Designing a nanobody against a Bradyrhizobium DUF6894 protein

Our target was a DUF6894 domain-containing protein from Bradyrhizobium, possibly just one domain of it. The site combined one face of a helix, neighbouring strands and a loop rich in acidic residues.

Target sequence: MPRYFFHVTHKRRELDREGYELPDEHAAWKEATVTAGQILQGLHGKLTPDREWRIEVVDESRNTLYVLRINAEKRT

Starting nanobody: QLQLVESGGGLVQAGGSMRLSCAASRNIPVYFWGWHRQAPGKQRELVAKILFRLELYADSVKGRFTISRDNTKNTVYLQMNSLKVEDTAVYYCAAVSTDDFYKYWGQGTQVTVSS

Predicted structure:
Amino acid sequence: MPRYFFHVTHKRRELDREGYELPDEHAAWKEATVTAGQILQGLHGKLTPDREWRIEVVDESRNTLYVLRINAEKRT
Amino acid sequence: QLQLVESGGGLVQAGGSMRLSCAASRNIPVYFWGWHRQAPGKQRELVAKILFRLELYADSVKGRFTISRDNTKNTVYLQMNSLKVEDTAVYYCAAVSTDDFYKYWGQGTQVTVSS
């Protein structure tokens, strides 16, 4: 199976050094969306306004396939 | 502060089984859990890692070890089957929280596999 890497950045960059075997890019994208939802839920409103967090999906050839970005801003 | 407490280590015969547990000191969301081990004279190595739905194993333990998590108890487990003498090490749990993405380590638990 192909291997995909999920790098997360929020305050810190968490590199996925090992990766995960998944059937294809579609499966990797689905896991990225699940991961994003679970991270967002786990923050419980601690998402820092004016700071992006993101998940990057990378393949074995180091191609970035997807970038999921979440931003929050406080409106004055 | 987040503290990780391992339990379940000890002495076991080769071919035997053992289950390690690691619990977080407070109820916070964990991004991923990991189990690492360090044998005498060797560097610490990753044994297994679990995200929300994805599991990863070192080749040396694949098919013998199973990682699992219980989010309601803030606990990770490592089921170790078909143990070999080379599995002898101090086993450390690790967690990365979604709060800060800082990696926290437990104190370690000794696993000794005798022939």

Every structure and every effect on binding here was a computer prediction, not a measurement. Numbering runs sequentially along each chain, without an antibody scheme. Each round modified the best design so far, the incumbent, and its substitutions were kept only if predicted binding improved.

Round 1. We began with R53K+L56V in the binder's CDR2. Arg53 had formed a salt bridge with target Glu31 and touched Val34, while Leu56 lay against target Glu18 and Tyr20. Predicted affinity fell. Val56 kept both partners, but Lys53 found no stable one, suggesting that positive charge alone could not stand in for arginine, although neither substitution was tested separately.

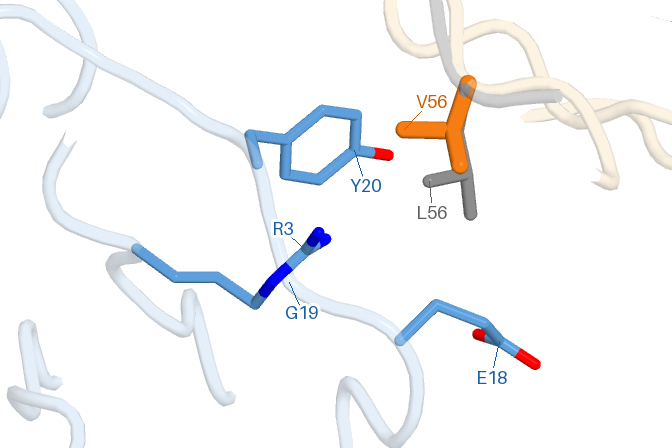
L56V, with the old side chain gray, the new one orange, and target Arg3, Glu18, Gly19 and Tyr20 blue. Only one of the repeated predictions is pictured each time, with dashes for its possible hydrogen bonds; the text follows the consensus of the predictions, so the two can differ.

Round 2. P29H replaced a CDR1 proline resting on target Gly42. Predicted binding was essentially unchanged. Histidine kept that contact and also reached target Gln38, apparently for little net benefit.

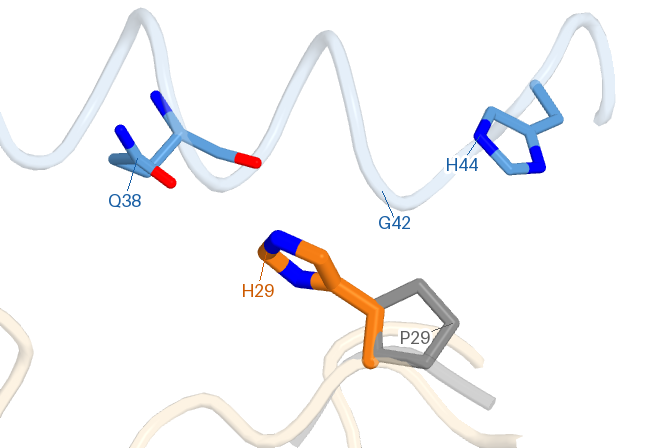
P29H beside target Gln38, Gly42 and His44.

Round 3. L56I reshaped the side chain lying on target Glu18 and Tyr20. Predicted affinity held about level. Isoleucine let go of Glu18 but still covered Tyr20, so the Glu18 contact seemed dispensable here.

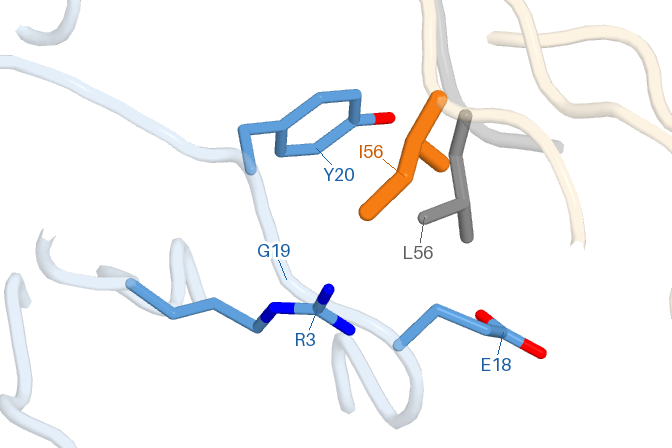
L56I with target Arg3, Glu18, Gly19 and Tyr20.

Round 4. F52S+R53G shortened two residues facing the target helix, where Phe52 had covered Thr35, Gln38 and Ile39, and Arg53 had met Glu31 and Val34. The design was expected to bind about as well as the incumbent. Gly53 only grazed Glu31, but Ser52 hydrogen-bonded to Glu31, Thr35 and Gln38, perhaps offsetting the lost packing and salt bridge.

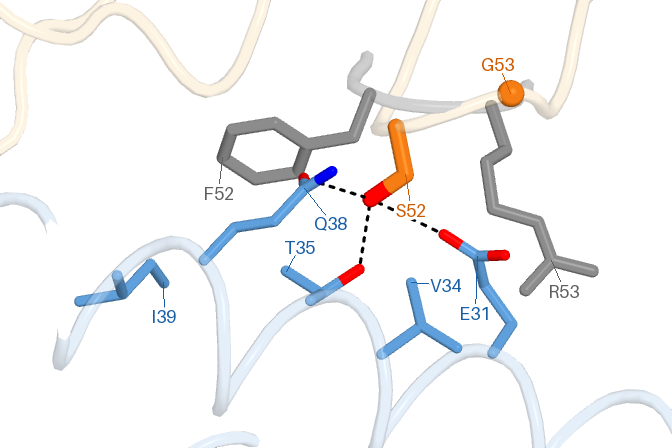
F52S+R53G facing target Glu31, Val34, Thr35, Gln38 and Ile39.

Round 5. In CDR3, T98I replaced a threonine touching target Ile39. Predicted affinity rose, and this design became the incumbent. Ile98 spread across target Ile39, Gly42 and Leu43. A larger, nonpolar side chain probably suited this greasy stretch of helix, where glycine leaves room for a close approach.

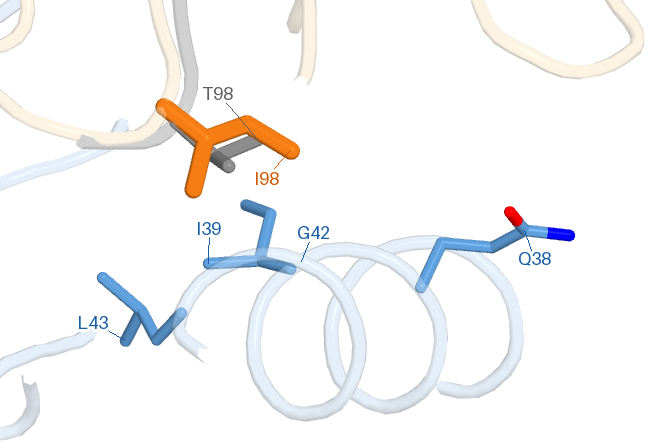
T98I against target Gln38, Ile39, Gly42 and Leu43.

Round 6. L56T+I98L changed the leucine on target Glu18 and Tyr20 and the isoleucine on Ile39, Gly42 and Leu43. There was no clear change in predicted binding. Thr56 stayed on Tyr20 and hydrogen-bonded to target Arg3 and the Gly19 backbone, while Leu98 lost Leu43. A gain and a loss may have cancelled.

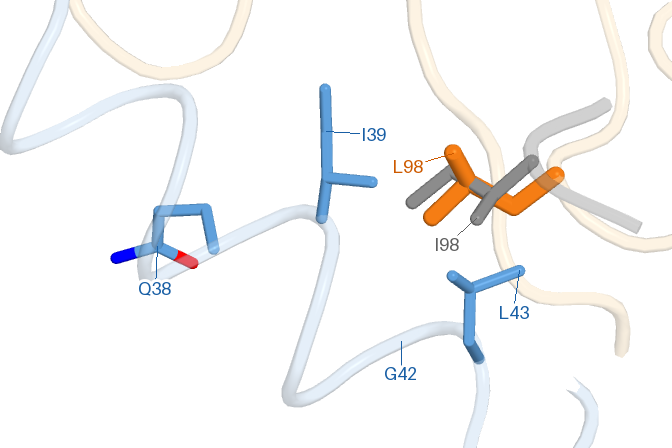
I98L against target Gln38, Ile39, Gly42 and Leu43.

Round 7. Next came L51V+L54V. Both leucines had leaned on target Tyr20, and Leu54 also on Glu31. Predicted affinity fell sharply. The nanobody could no longer be placed reliably, leaving no contacts to interpret. Valine is shorter and branches nearer the backbone, so either substitution might have disturbed the reach or shape of CDR2.

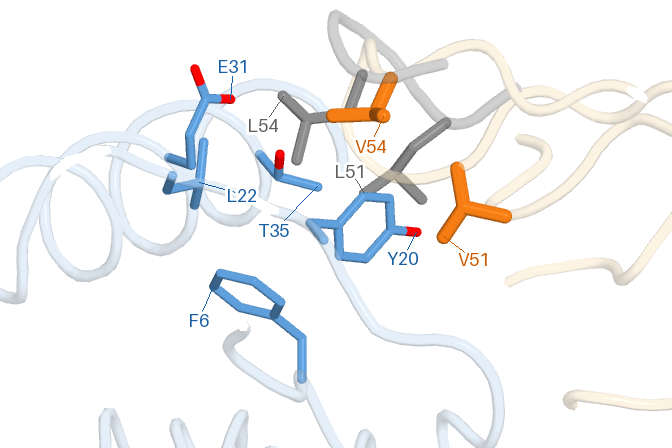
L51V+L54V with target Phe6, Tyr20, Leu22, Glu31 and Thr35.

Round 8. K49Y+F52N replaced the lysine salt-bridged to target Asp16 and Glu18 and the phenylalanine on Thr35, Gln38 and Ile39. This was expected to be a far weaker binder, and its position on the target was uncertain. Since Phe52 had been replaceable in round 4, losing the lysine's charge was the likelier cause, though asparagine could have contributed.

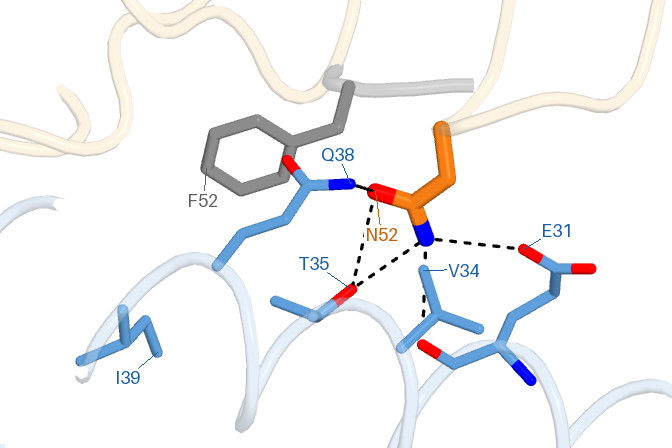
F52N facing target Glu31, Val34, Thr35, Gln38 and Ile39.

Round 9. R53G+D99I altered the arginine on target Glu31 and Val34 and the aspartate paired with target Lys46. Predicted binding was reduced. Gly53 made no lasting contact, and Ile99 merely rested against Lys46. Both salt bridges were gone, this time without Ser52's hydrogen bonds, which may explain the contrast with round 4.

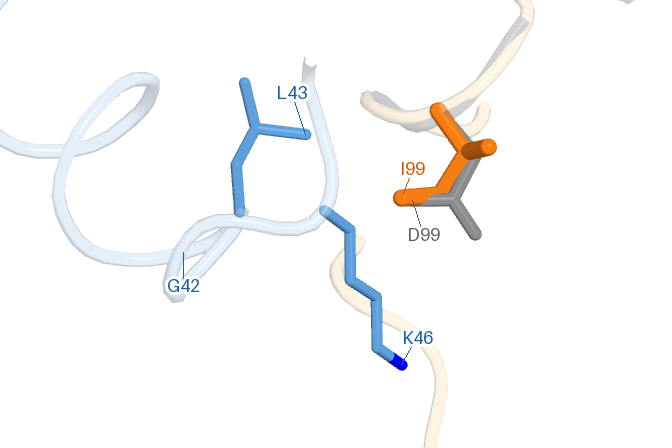
D99I near target Gly42, Leu43 and Lys46.

Round 10. R53E+L56I revisited the arginine on target Glu31 and Val34 and the leucine on Glu18 and Tyr20. Predicted affinity dropped. Ile56 kept both contacts, whereas Glu53 put a negative charge beside Glu31. Because L56I alone had been neutral earlier, repulsion between the acids was the likely reason.

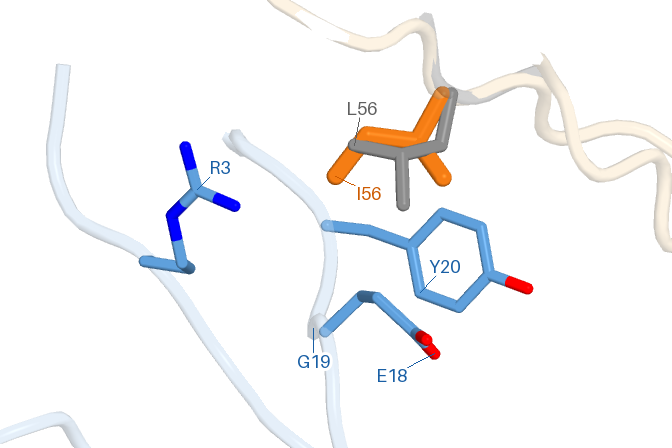
L56I beside target Arg3, Glu18, Gly19 and Tyr20.

Round 11. F52L+F101M exchanged two aromatic residues: Phe52, on target Thr35, Gln38 and Ile39, and Phe101, on target Val8, His10, Glu14 and Ile39. Predicted binding stayed much the same. Leu52 retained only Gln38, and Met101 traded Ile39 for Arg12. New hydrogen bonds from the binder's backbone to target Gln38 and His10 may have compensated.

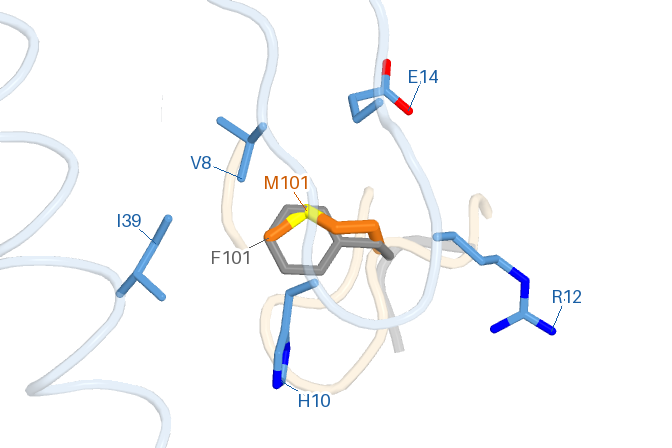
F101M among target Val8, His10, Arg12, Glu14 and Ile39.

Round 12. L54M+L56H replaced two leucines on target Tyr20, the first also touching Glu31 and the second Glu18. Predicted affinity rose substantially, and both substitutions joined Ile98 in the incumbent. Those contacts survived, while Met54 also reached target Phe6 and Leu22 and His56 hydrogen-bonded to the Gly19 backbone. Elsewhere, binder Lys62 paired with target Glu21. Flexible methionine plausibly filled a hydrophobic patch while histidine secured its polar edge, but their contributions were not separated.

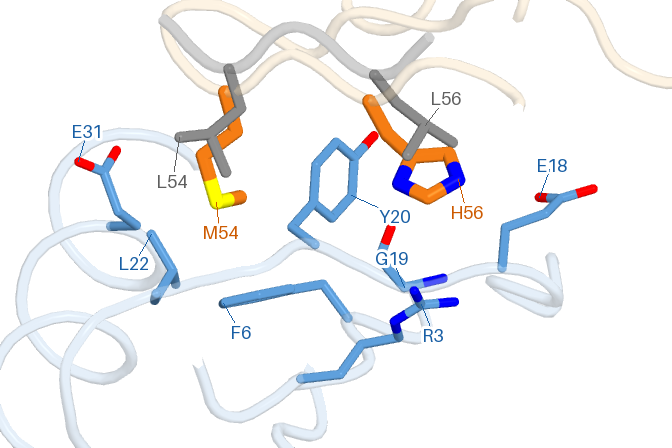
L54M+L56H with target Phe6, Glu18, Gly19, Tyr20, Leu22 and Glu31.

Round 13. F52A+E55T changed the phenylalanine on target Thr35, Gln38 and Ile39 and a glutamate that just brushed Tyr20. Predicted binding improved, and both were carried forward. Ala52 touched only Thr35, and Thr55 remained peripheral. However, binder Leu51 now reached target Phe6 and Thr35, and Arg53 settled against Glu31. Removing the ring may have let its neighbours fit more closely, though Thr55 could also have helped.

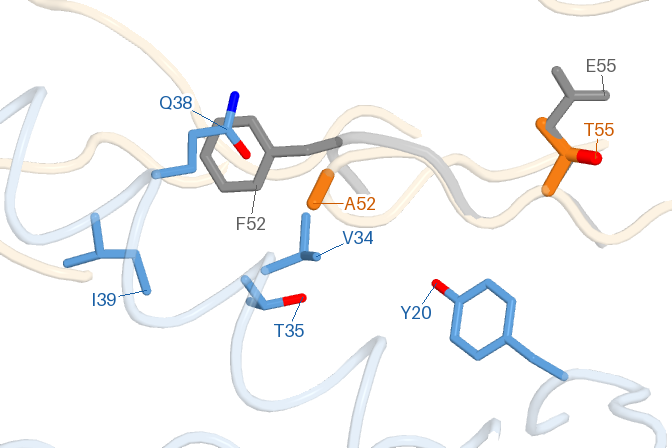
F52A+E55T near target Tyr20, Val34, Thr35, Gln38 and Ile39.

Round 14. D99E lengthened an aspartate that by now only skimmed target Thr48. Predicted affinity hardly moved. Glu99 made glancing contact with target Lys46, consistent with a conservative change at the rim.

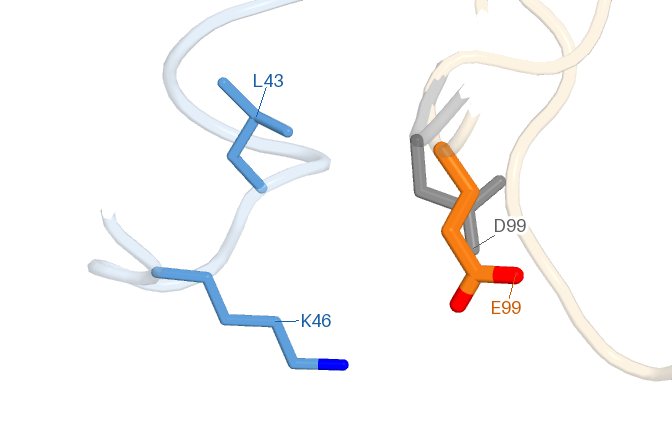
D99E near target Leu43 and Lys46.

Round 15. F32R replaced a CDR1 phenylalanine in faint contact with target Tyr20. The result was expected to be a weaker binder, even though Arg32 formed salt bridges with target Glu14 and Asp16. Binder Phe101 lost target Trp53, and stripping water from charged groups is costly, but the contacts did not clearly explain the decline.

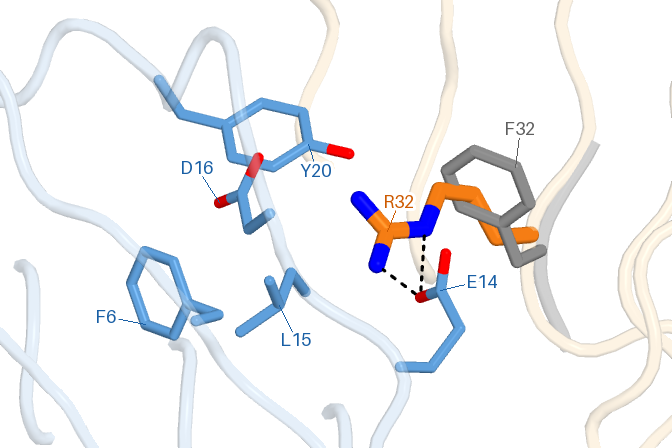
F32R with target Phe6, Glu14, Leu15, Asp16 and Tyr20.

Round 16. Y31H swapped the ring lying against target Val8 and Ile39. Predicted binding was reduced. His31 kept only Ile39, and binder Leu51, Met54 and Ile98 also lost hydrophobic contacts. The larger tyrosine may have supported packing well beyond its own position.

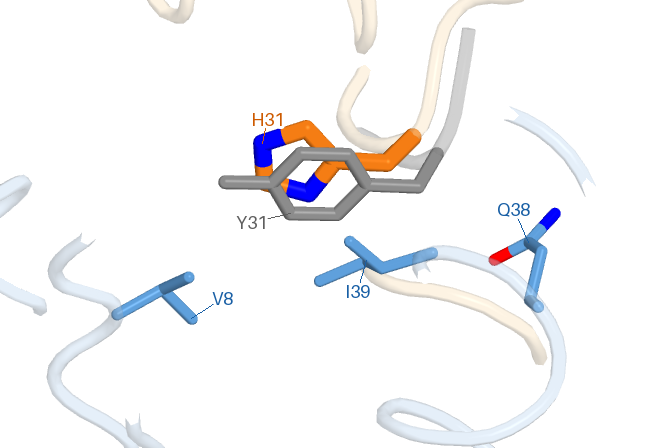
Y31H beside target Val8, Gln38 and Ile39.

Round 17. P29D+F101L changed the proline on target Gly42 and the phenylalanine on target Val8, His10, Ile39 and Trp53. Predicted affinity fell. Asp29 still touched Gly42, while Leu101 exchanged Ile39 and Trp53 for Thr9 and Arg12. Poorer hydrophobic packing, the loss of proline's rigidity, or both could have been responsible.

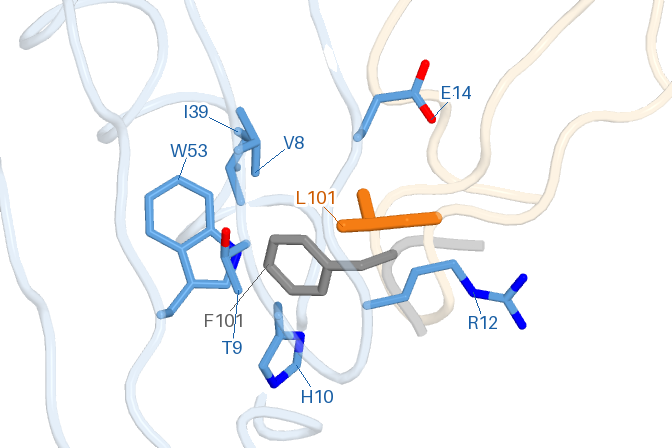
F101L among target Val8, Thr9, His10, Arg12, Ile39 and Trp53.

The best design was therefore that of round 13, carrying F52A+L54M+E55T+L56H+T98I. It was expected to be a far stronger binder than the starting nanobody, with a confidently modelled interface.

Final sequence: QLQLVESGGGLVQAGGSMRLSCAASRNIPVYFWGWHRQAPGKQRELVAKILARMTHYADSVKGRFTISRDNTKNTVYLQMNSLKVEDTAVYYCAAVSIDDFYKYWGQGTQVTVSS

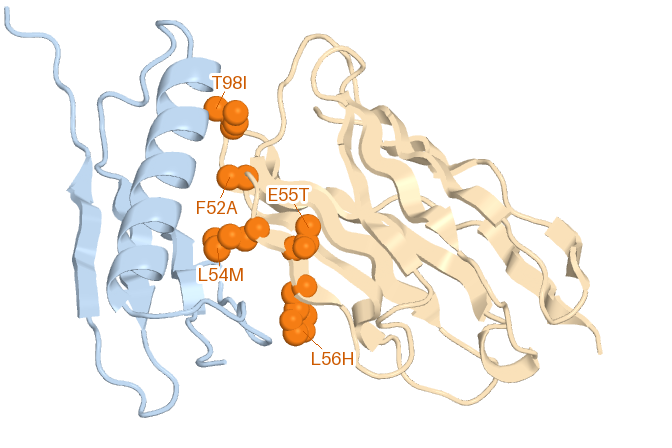
The final complex, with the target pale blue, the binder pale orange and the substituted side chains as orange spheres.

So what did this target want? The predictions favored broad hydrophobic packing bordered by matching charges. In the binder's CDR2, that meant Leu51 and a long, flexible Met54 over target Phe6 and Tyr20, accompanied by His56, with a small Ala52 introduced alongside Thr55. They also favored nonpolar Ile98 on the target helix and the aromatic Tyr31 and Phe101 around target Val8 and Ile39. For charge, they favored binder Lys49 facing target Asp16 and Glu18, and binder Arg53 facing target Glu31.

On the binder, the predictions argued against an acid at position 53, histidine at 31, arginine at 32, paired valines at 51 and 54, and the combinations K49Y+F52N and P29D+F101L. Extra salt bridges or hydrogen bonds did not guarantee a benefit, and every predicted gain came with new hydrophobic contacts.